# Shaping a nanobody against a bacterial clan AA aspartic protease

The target was a bacterial clan AA aspartic protease, possibly one domain of the full protein.

Target sequence: MQGIIDKNLVPKIQGVFVVGRKNWIPLDTVLDTGFNDEFCLPRKYFDECDLRFVGTDKYVLANGATVTEAIYLGTIVIDNTLLTALVSLTDDHKALIGTRLLDGKIATLDFKTYEVIVEE

The binder was a 124-residue nanobody, numbered sequentially like the target rather than by an antibody scheme.

Starting sequence: DVQLVESGGGLVQPGGSLRLSCAYSGSFSSKFIIDWYRQAPGKERELVAGILYRGRGYADSTNYADSVKGRFTISRDSAKNTVYLQMNSLKPEDTAVYYCNADVIVDGIEYTYWGQGTQVTVSS

Backbone model:
Amino acid sequence: MQGIIDKNLVPKIQGVFVVGRKNWIPLDTVLDTGFNDEFCLPRKYFDECDLRFVGTDKYVLANGATVTEAIYLGTIVIDNTLLTALVSLTDDHKALIGTRLLDGKIATLDFKTYEVIVEE
Amino acid sequence: DVQLVESGGGLVQPGGSLRLSCAYSGSFSSKFIIDWYRQAPGKERELVAGILYRGRGYADSTNYADSVKGRFTISRDSAKNTVYLQMNSLKPEDTAVYYCNADVIVDGIEYTYWGQGTQVTVSS
């Protein structure tokens, strides 16, 4: 997978979609090394997708608060390849690729050329 | 390939307990889902309970149908490659064939496997 570092110095991956009931939905997608799961989907797309509920997580935020988060199984498209992934939801408009999708790969963030490359 | 072998079904009195086992074998990756479904005669197959494994460093996540919450507990023993369904306070309406189902994700591809089922009968 490949992408760019945007004007706000945010690493983005290009060509990412979630599979909806009617079509592939293009996503503005951040490569987020601080997100330790697979994929995070903007909640506004939830009703357009047939996401399968598969469980919940509980975790503690840095401020000590406990959060319960629903986990879904869905299909995303990366590099024109369909991937079944674990999906959580966000109220933000950007999707996240987390470190669980980077495991076993080399991610290069080039802040000189503003390129993002993920390779074997 | 994944193989699923269910055991532990039988006849039990109302209010009794039973533990079903689903032994799974084969290669699996950093994530899989094992569910128990049940089907009573003339009814649709329904989800009873599920357990999600998504790799080291995460606790298993579970879910339950409303009709079994507080009475049934799903658990996993990784050393034995077995998922258990502990069924307590059994009722006649729990009578069904119980099926183990696995969804295994390998390199982003989902593979689905079913066991052959085990009969649970709750009767006086």

The target site covered strand residues Arg52 to Asp57, Ile71, Leu73, Leu82 to Thr84 and Leu86, the loop from Asn36 to Glu38, and helical Arg100 and Leu101. All structures and binding changes here were predicted by computer, not measured in the lab. Each round mutated the template, meaning the best binder so far.

## Hydrophobic contacts across the CDRs

Round 1 set Ile33Asp + Leu52Lys against the template, and the predicted advantage lay heavily with the template. The binder's Ile33 (CDR1) had rested on target Val54, and its Leu52 (CDR2) on target Ile71 and Leu86. The variant had no reliable docked position, plausibly because burying charges against nonpolar side chains is costly.

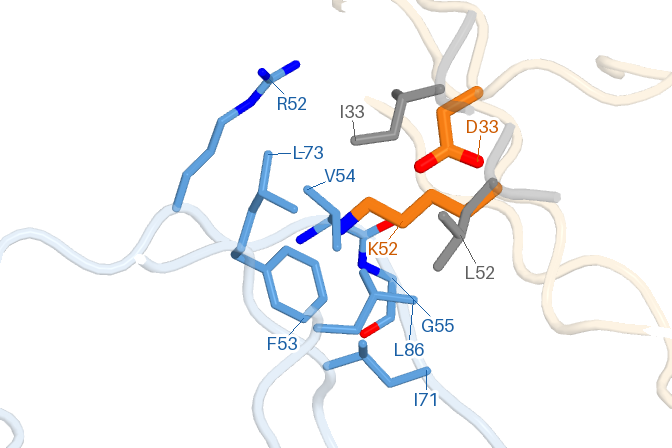
Leu52Lys + Ile33Asp laid onto the earlier pose near Val54, Ile71 and Leu86, with old side chains gray, new ones orange and target residues blue. Dashes in these pictures mark polar contacts in a single prediction; the text goes by what most predictions agree on, which may be fewer bonds.

In round 2, the call on Ile105Gln was much worse predicted binding. This CDR3 isoleucine had packed against target Leu73 and Thr84. A polar amide alone was enough to leave the pose uncertain, suggesting that the spot needed hydrocarbon.

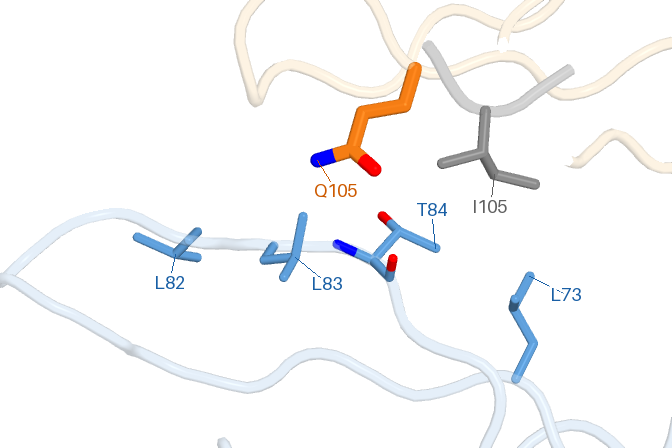
Ile105Gln beside target Leu73 and Thr84.

Carrying Leu52Val + Tyr58Trp in round 3, the binder was impaired in predicted binding. Its CDR2 Tyr58 had hydrogen-bonded to the backbone of target Asn36 and leaned on Arg100. Tryptophan lacks that hydroxyl, and valine reaches less far than leucine. Either could explain why no dependable pose emerged.

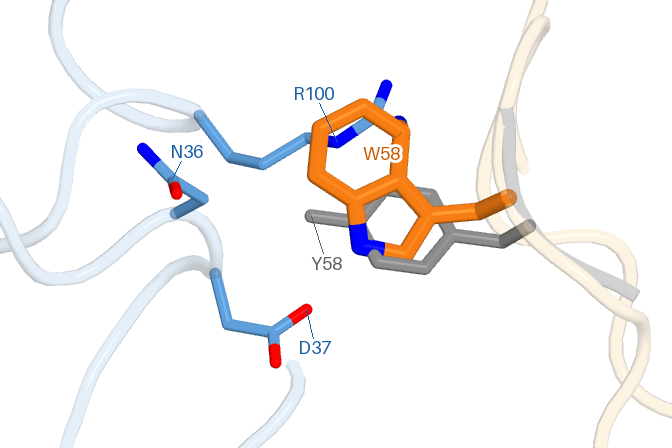
Tyr58Trp near target Asn36, Asp37 and Arg100.

Predicted affinity following Ser29Gly + Ile33Val + Gly108Leu, in round 4, turned out lower. The binder's Ser29 (CDR1) had made no lasting contact, its Ile33 had touched target Val54, and its Gly108 (CDR3) had shared a backbone hydrogen bond with target Thr84. With the variant's placement unresolved, no single mutation could be blamed.

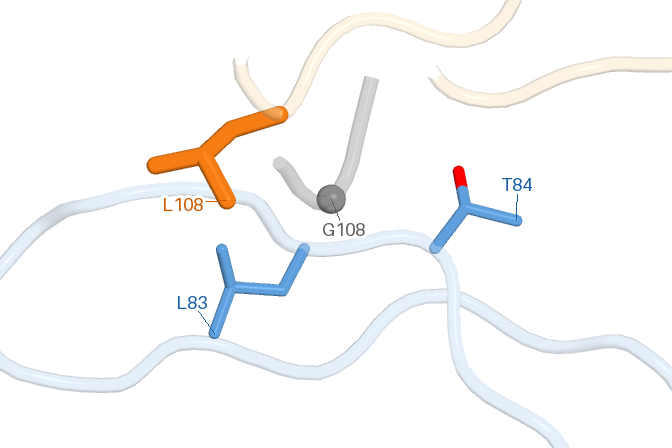
Gly108Leu laid onto the earlier pose beside target Leu83 and Thr84.

## Around the target's Arg52 and Asp57

Round 5 compared Asn101Tyr with the template, and the predicted advantage went to the variant, which became the new template. Both side chains at this CDR3 position only grazed target Arg52, and framework Ser61 lost its hydrogen bond to target Asp57. The contacts did not explain the gain.

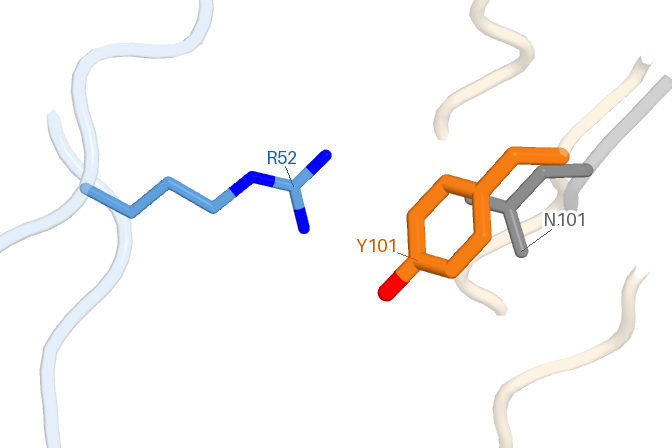
Asn101Tyr next to target Arg52.

For round 6, Arg54Lys + Glu110Tyr, the verdict was worse predicted binding. At CDR2 position 54, lysine kept arginine's packing on target Leu86 but not its salt bridge to Asp57. In CDR3, Glu110 had lain against target Thr84, whereas tyrosine packed on Asp50 and Arg52 and hydrogen-bonded to their backbones and that of Leu73.

The pose shifted, and binder Lys31 traded packing on target Glu38 for Leu73, Thr84 and Ala85. Binder Ile33 left target Val54, and binder Asp35 lost its salt bridge to Arg52. The new contacts apparently did not repay these losses.

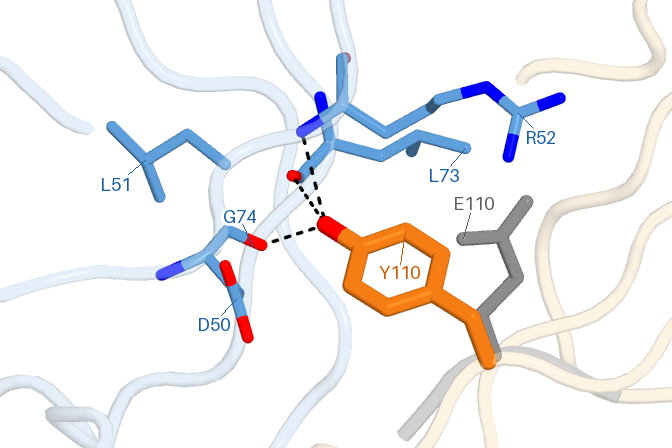
Glu110Tyr near target Asp50, Arg52 and Leu73, with the old binder laid onto the new pose.

With Arg54Ile + Tyr58Asn + Gly108Thr in round 7, the binder was severely impaired in modelled binding and could not be placed with confidence. Isoleucine could not supply the salt bridge to target Asp57. Asparagine lacked the ring of binder Tyr58, which in this template packed on target Asp37 and Arg100 and hydrogen-bonded to Asn36 and Arg100. Threonine's effect beside target Thr84 could not be separated from these changes.

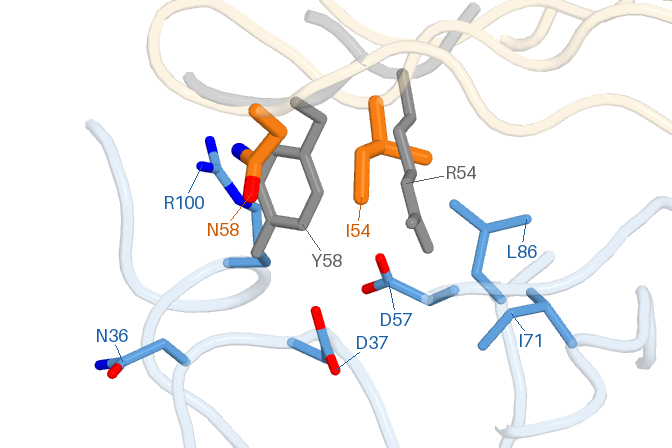
Arg54Ile + Tyr58Asn near target Asn36, Asp37, Asp57 and Arg100.

Expected affinity after round 8's Asp35Gln + Gly108Arg came out far lower, with no settled pose. Neutral glutamine removed the CDR1 charge that had paired with target Arg52, a likely cost. Arginine also added a long, charged side chain where the binder's backbone had met target Thr84.

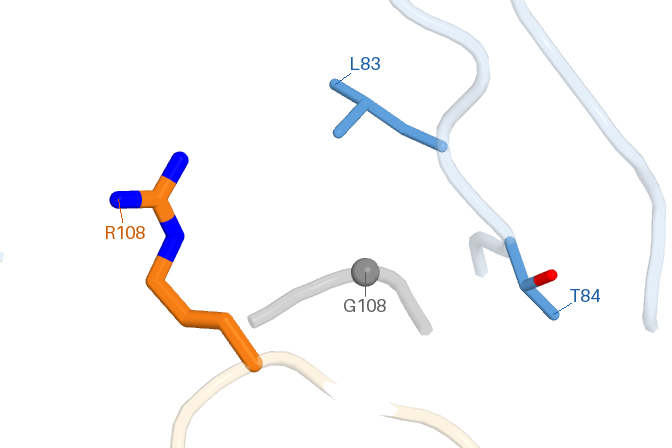
Gly108Arg laid onto the earlier pose near target Leu83 and Thr84.

Round 9 weighed Ile33Asp + Asp103Tyr + Ile105Phe against the template, which kept a large predicted advantage. The variant put a charge where the binder had touched target Val54, removed a CDR3 salt bridge to Arg52, and brought a rigid ring to the contact with Leu73 and Thr84. Any of these might have caused its uncertain docking.

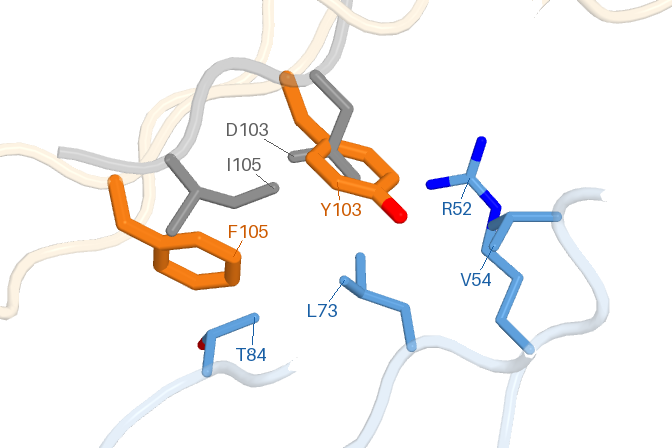
Ile105Phe + Asp103Tyr laid onto the earlier pose near target Arg52, Leu73 and Thr84.

## CDR2 and its neighbours on the target face

Round 10 tested Arg54Val, and the call was far worse predicted binding, without a trustworthy pose. This isolated the binder arginine that had paired with target Asp57 and packed on Leu86. Together with the lysine and isoleucine variants, it suggested that both arginine's reach and its guanidinium group mattered.

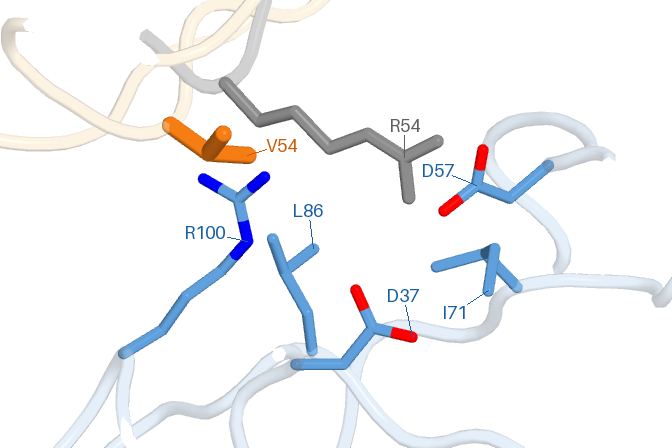
Arg54Val near target Asp37, Asp57 and Leu86.

Bearing Ile33Trp + Tyr58Arg + Ile105Val in round 11, the binder was greatly weakened in predicted binding, and its position was unclear. Tryptophan may have crowded target Val54, while valine shortened the side chain facing Leu73 and Thr84. Arginine replaced the ring lying on target Arg100 with a like charge, which could have repelled it.

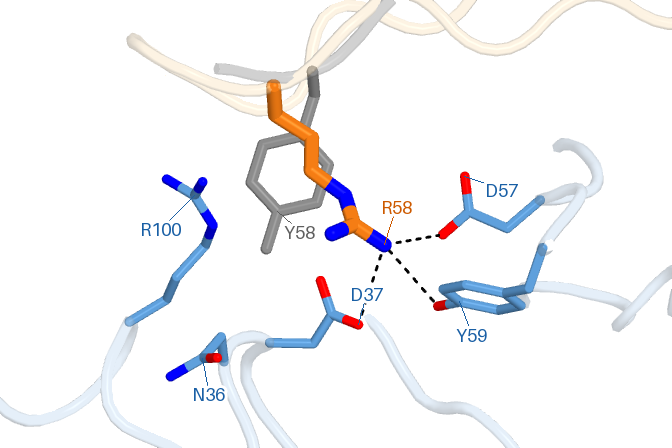
Tyr58Arg near target Asn36, Asp37 and Arg100.

Computed affinity following Leu52Met + Glu110Thr, in round 12, proved much lower, and no firm pose was found. Methionine kept the contact with target Ile71 and Leu86 nonpolar in principle but gave up leucine's branched shape. Threonine offered less reach toward target Thr84 than glutamate had. Their separate effects remained unknown.

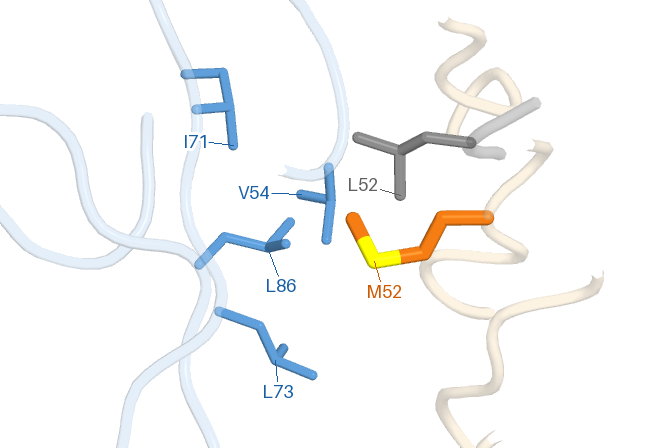
Leu52Met near target Val54, Ile71 and Leu86.

## CDR1 and CDR3 along the strands

In round 13, Ile33Val + Glu110Leu held the predicted advantage over the template and replaced it. Binder Val33 still sat on target Val54, and binder Leu110 on Thr84. Packing on target Leu73 passed from binder Ile105 to Asp103. Leucine may have suited threonine's methyl group better than a charged side chain did, though neither mutation was tested alone.

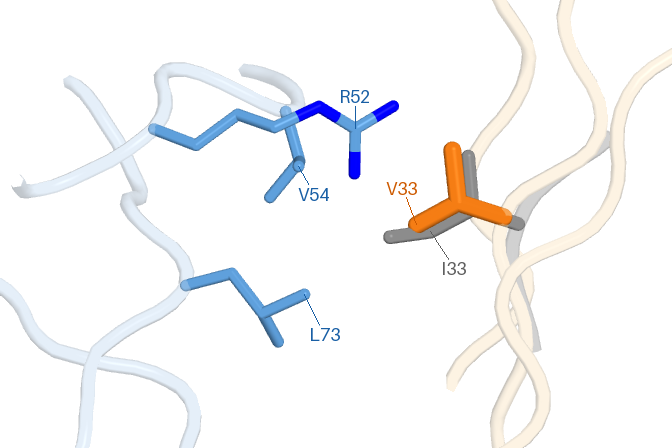
Ile33Val beside target Arg52, Val54 and Leu73.

The verdict on Val33Gln in round 14 was much worse predicted binding. A longer, polar residue replaced the one touching target Val54, and the docking became unreliable. Like the aspartate and tryptophan variants, this pointed to a need for a compact aliphatic side chain.

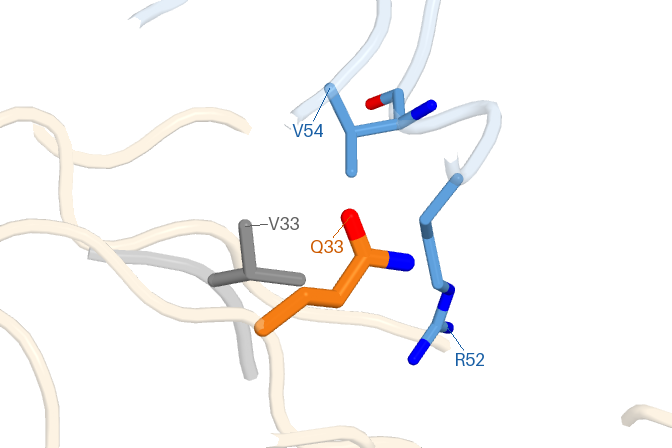
Val33Gln beside target Arg52 and Val54.

Carrying Phe28Leu + Ser29Gly in round 15, the binder was improved in predicted binding and became the template. Neither CDR1 position touched the target consistently, before or after, although binder Ile105 regained target Leu73. Any benefit was presumably indirect, perhaps through loop shape.

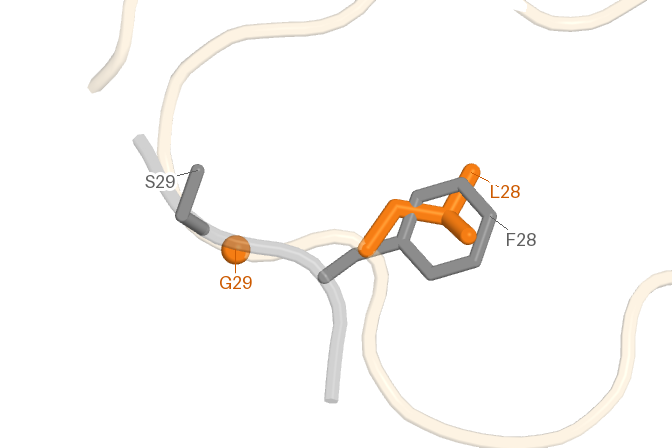
Phe28Leu + Ser29Gly, with no target residue close enough to be drawn.

Predicted affinity after Ile105Lys, in round 16, was far lower, and the pose was again in doubt. As with glutamine, a polar end group probably fitted poorly where isoleucine had covered target Leu73 and Thr84.

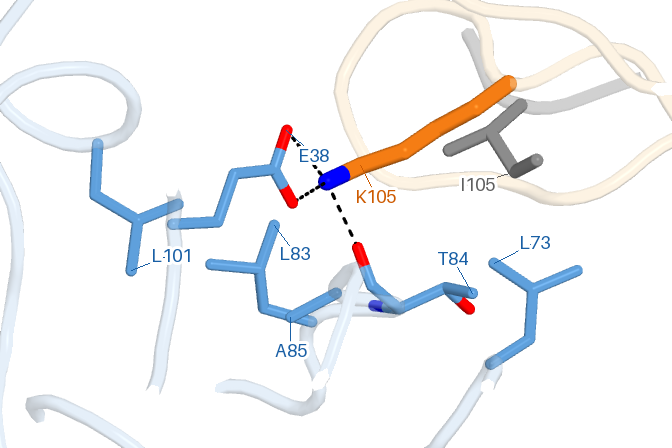
Ile105Lys near target Leu73 and Thr84.

Round 17 set Phe32Tyr + Ile34Val + Gly108Tyr against the template, and the predicted advantage went to the variant, which was kept. The two CDR1 positions made no stable target contact in either form. Binder Tyr108 preserved the backbone hydrogen bond with target Thr84, added packing on Leu83 and Leu101, and hydrogen-bonded to the backbone of Arg100. Meanwhile, binder Lys31 stopped packing on target Glu38, and binder Ile105 on Thr84.

Tyrosine's added contacts were the most visible explanation, though its effect was not isolated. The leucine, threonine and arginine tried at this position had all lacked its combination of ring and distant hydroxyl, but each had also come with other mutations.

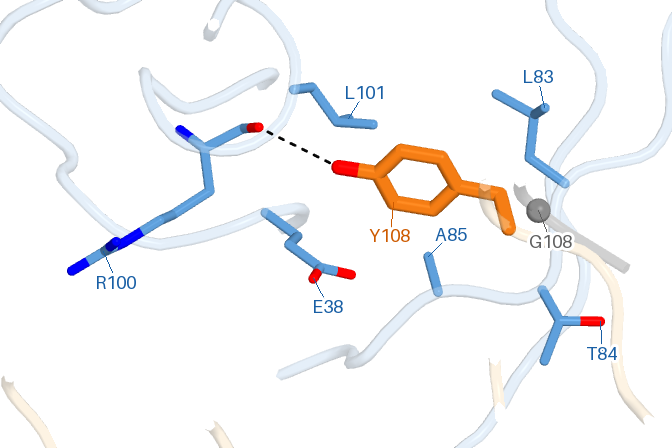
Gly108Tyr near target Leu83, Thr84, Arg100 and Leu101.

## The whole interface

The round 17 variant was the best overall, carrying Phe28Leu + Ser29Gly + Phe32Tyr + Ile33Val + Ile34Val + Asn101Tyr + Gly108Tyr + Glu110Leu. Its interface was modelled with confidence, and its predicted binding was far better than that of the starting design.

Final sequence: DVQLVESGGGLVQPGGSLRLSCAYSGSLGSKYVVDWYRQAPGKERELVAGILYRGRGYADSTNYADSVKGRFTISRDSAKNTVYLQMNSLKPEDTAVYYCYADVIVDYILYTYWGQGTQVTVSS

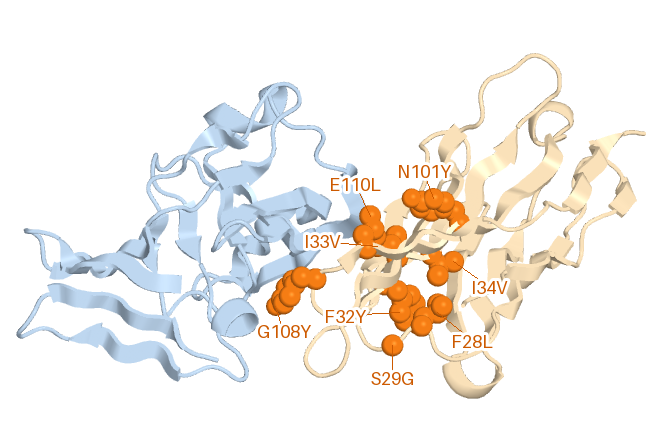
The final complex, with the target pale blue, the binder pale orange and side chains that differ from the start shown as orange spheres.

The predictions favored aliphatic side chains over the target's strands: binder valine or isoleucine at 33 against Val54, leucine at 52 against Val54 and Ile71, isoleucine at 105 against Leu73, and leucine at 110 against Thr84. Around these, the favored design kept complementary charges, with binder Arg54 facing Asp57, Asp35 and Asp103 facing Arg52, and Lys31 facing Glu38. Binder Tyr58 and Tyr108 supplied both packing and hydrogen bonds around target Arg100, while framework Ser61 and Asn63 met target Thr56 and Phe53.

The clearest things to avoid, according to single mutations, were polar or charged residues at binder position 105, glutamine at 33, and a short nonpolar replacement for Arg54. Changing binder Asp35, Leu52, Tyr58 or Asp103 was also disfavored, though only ever tested in combination.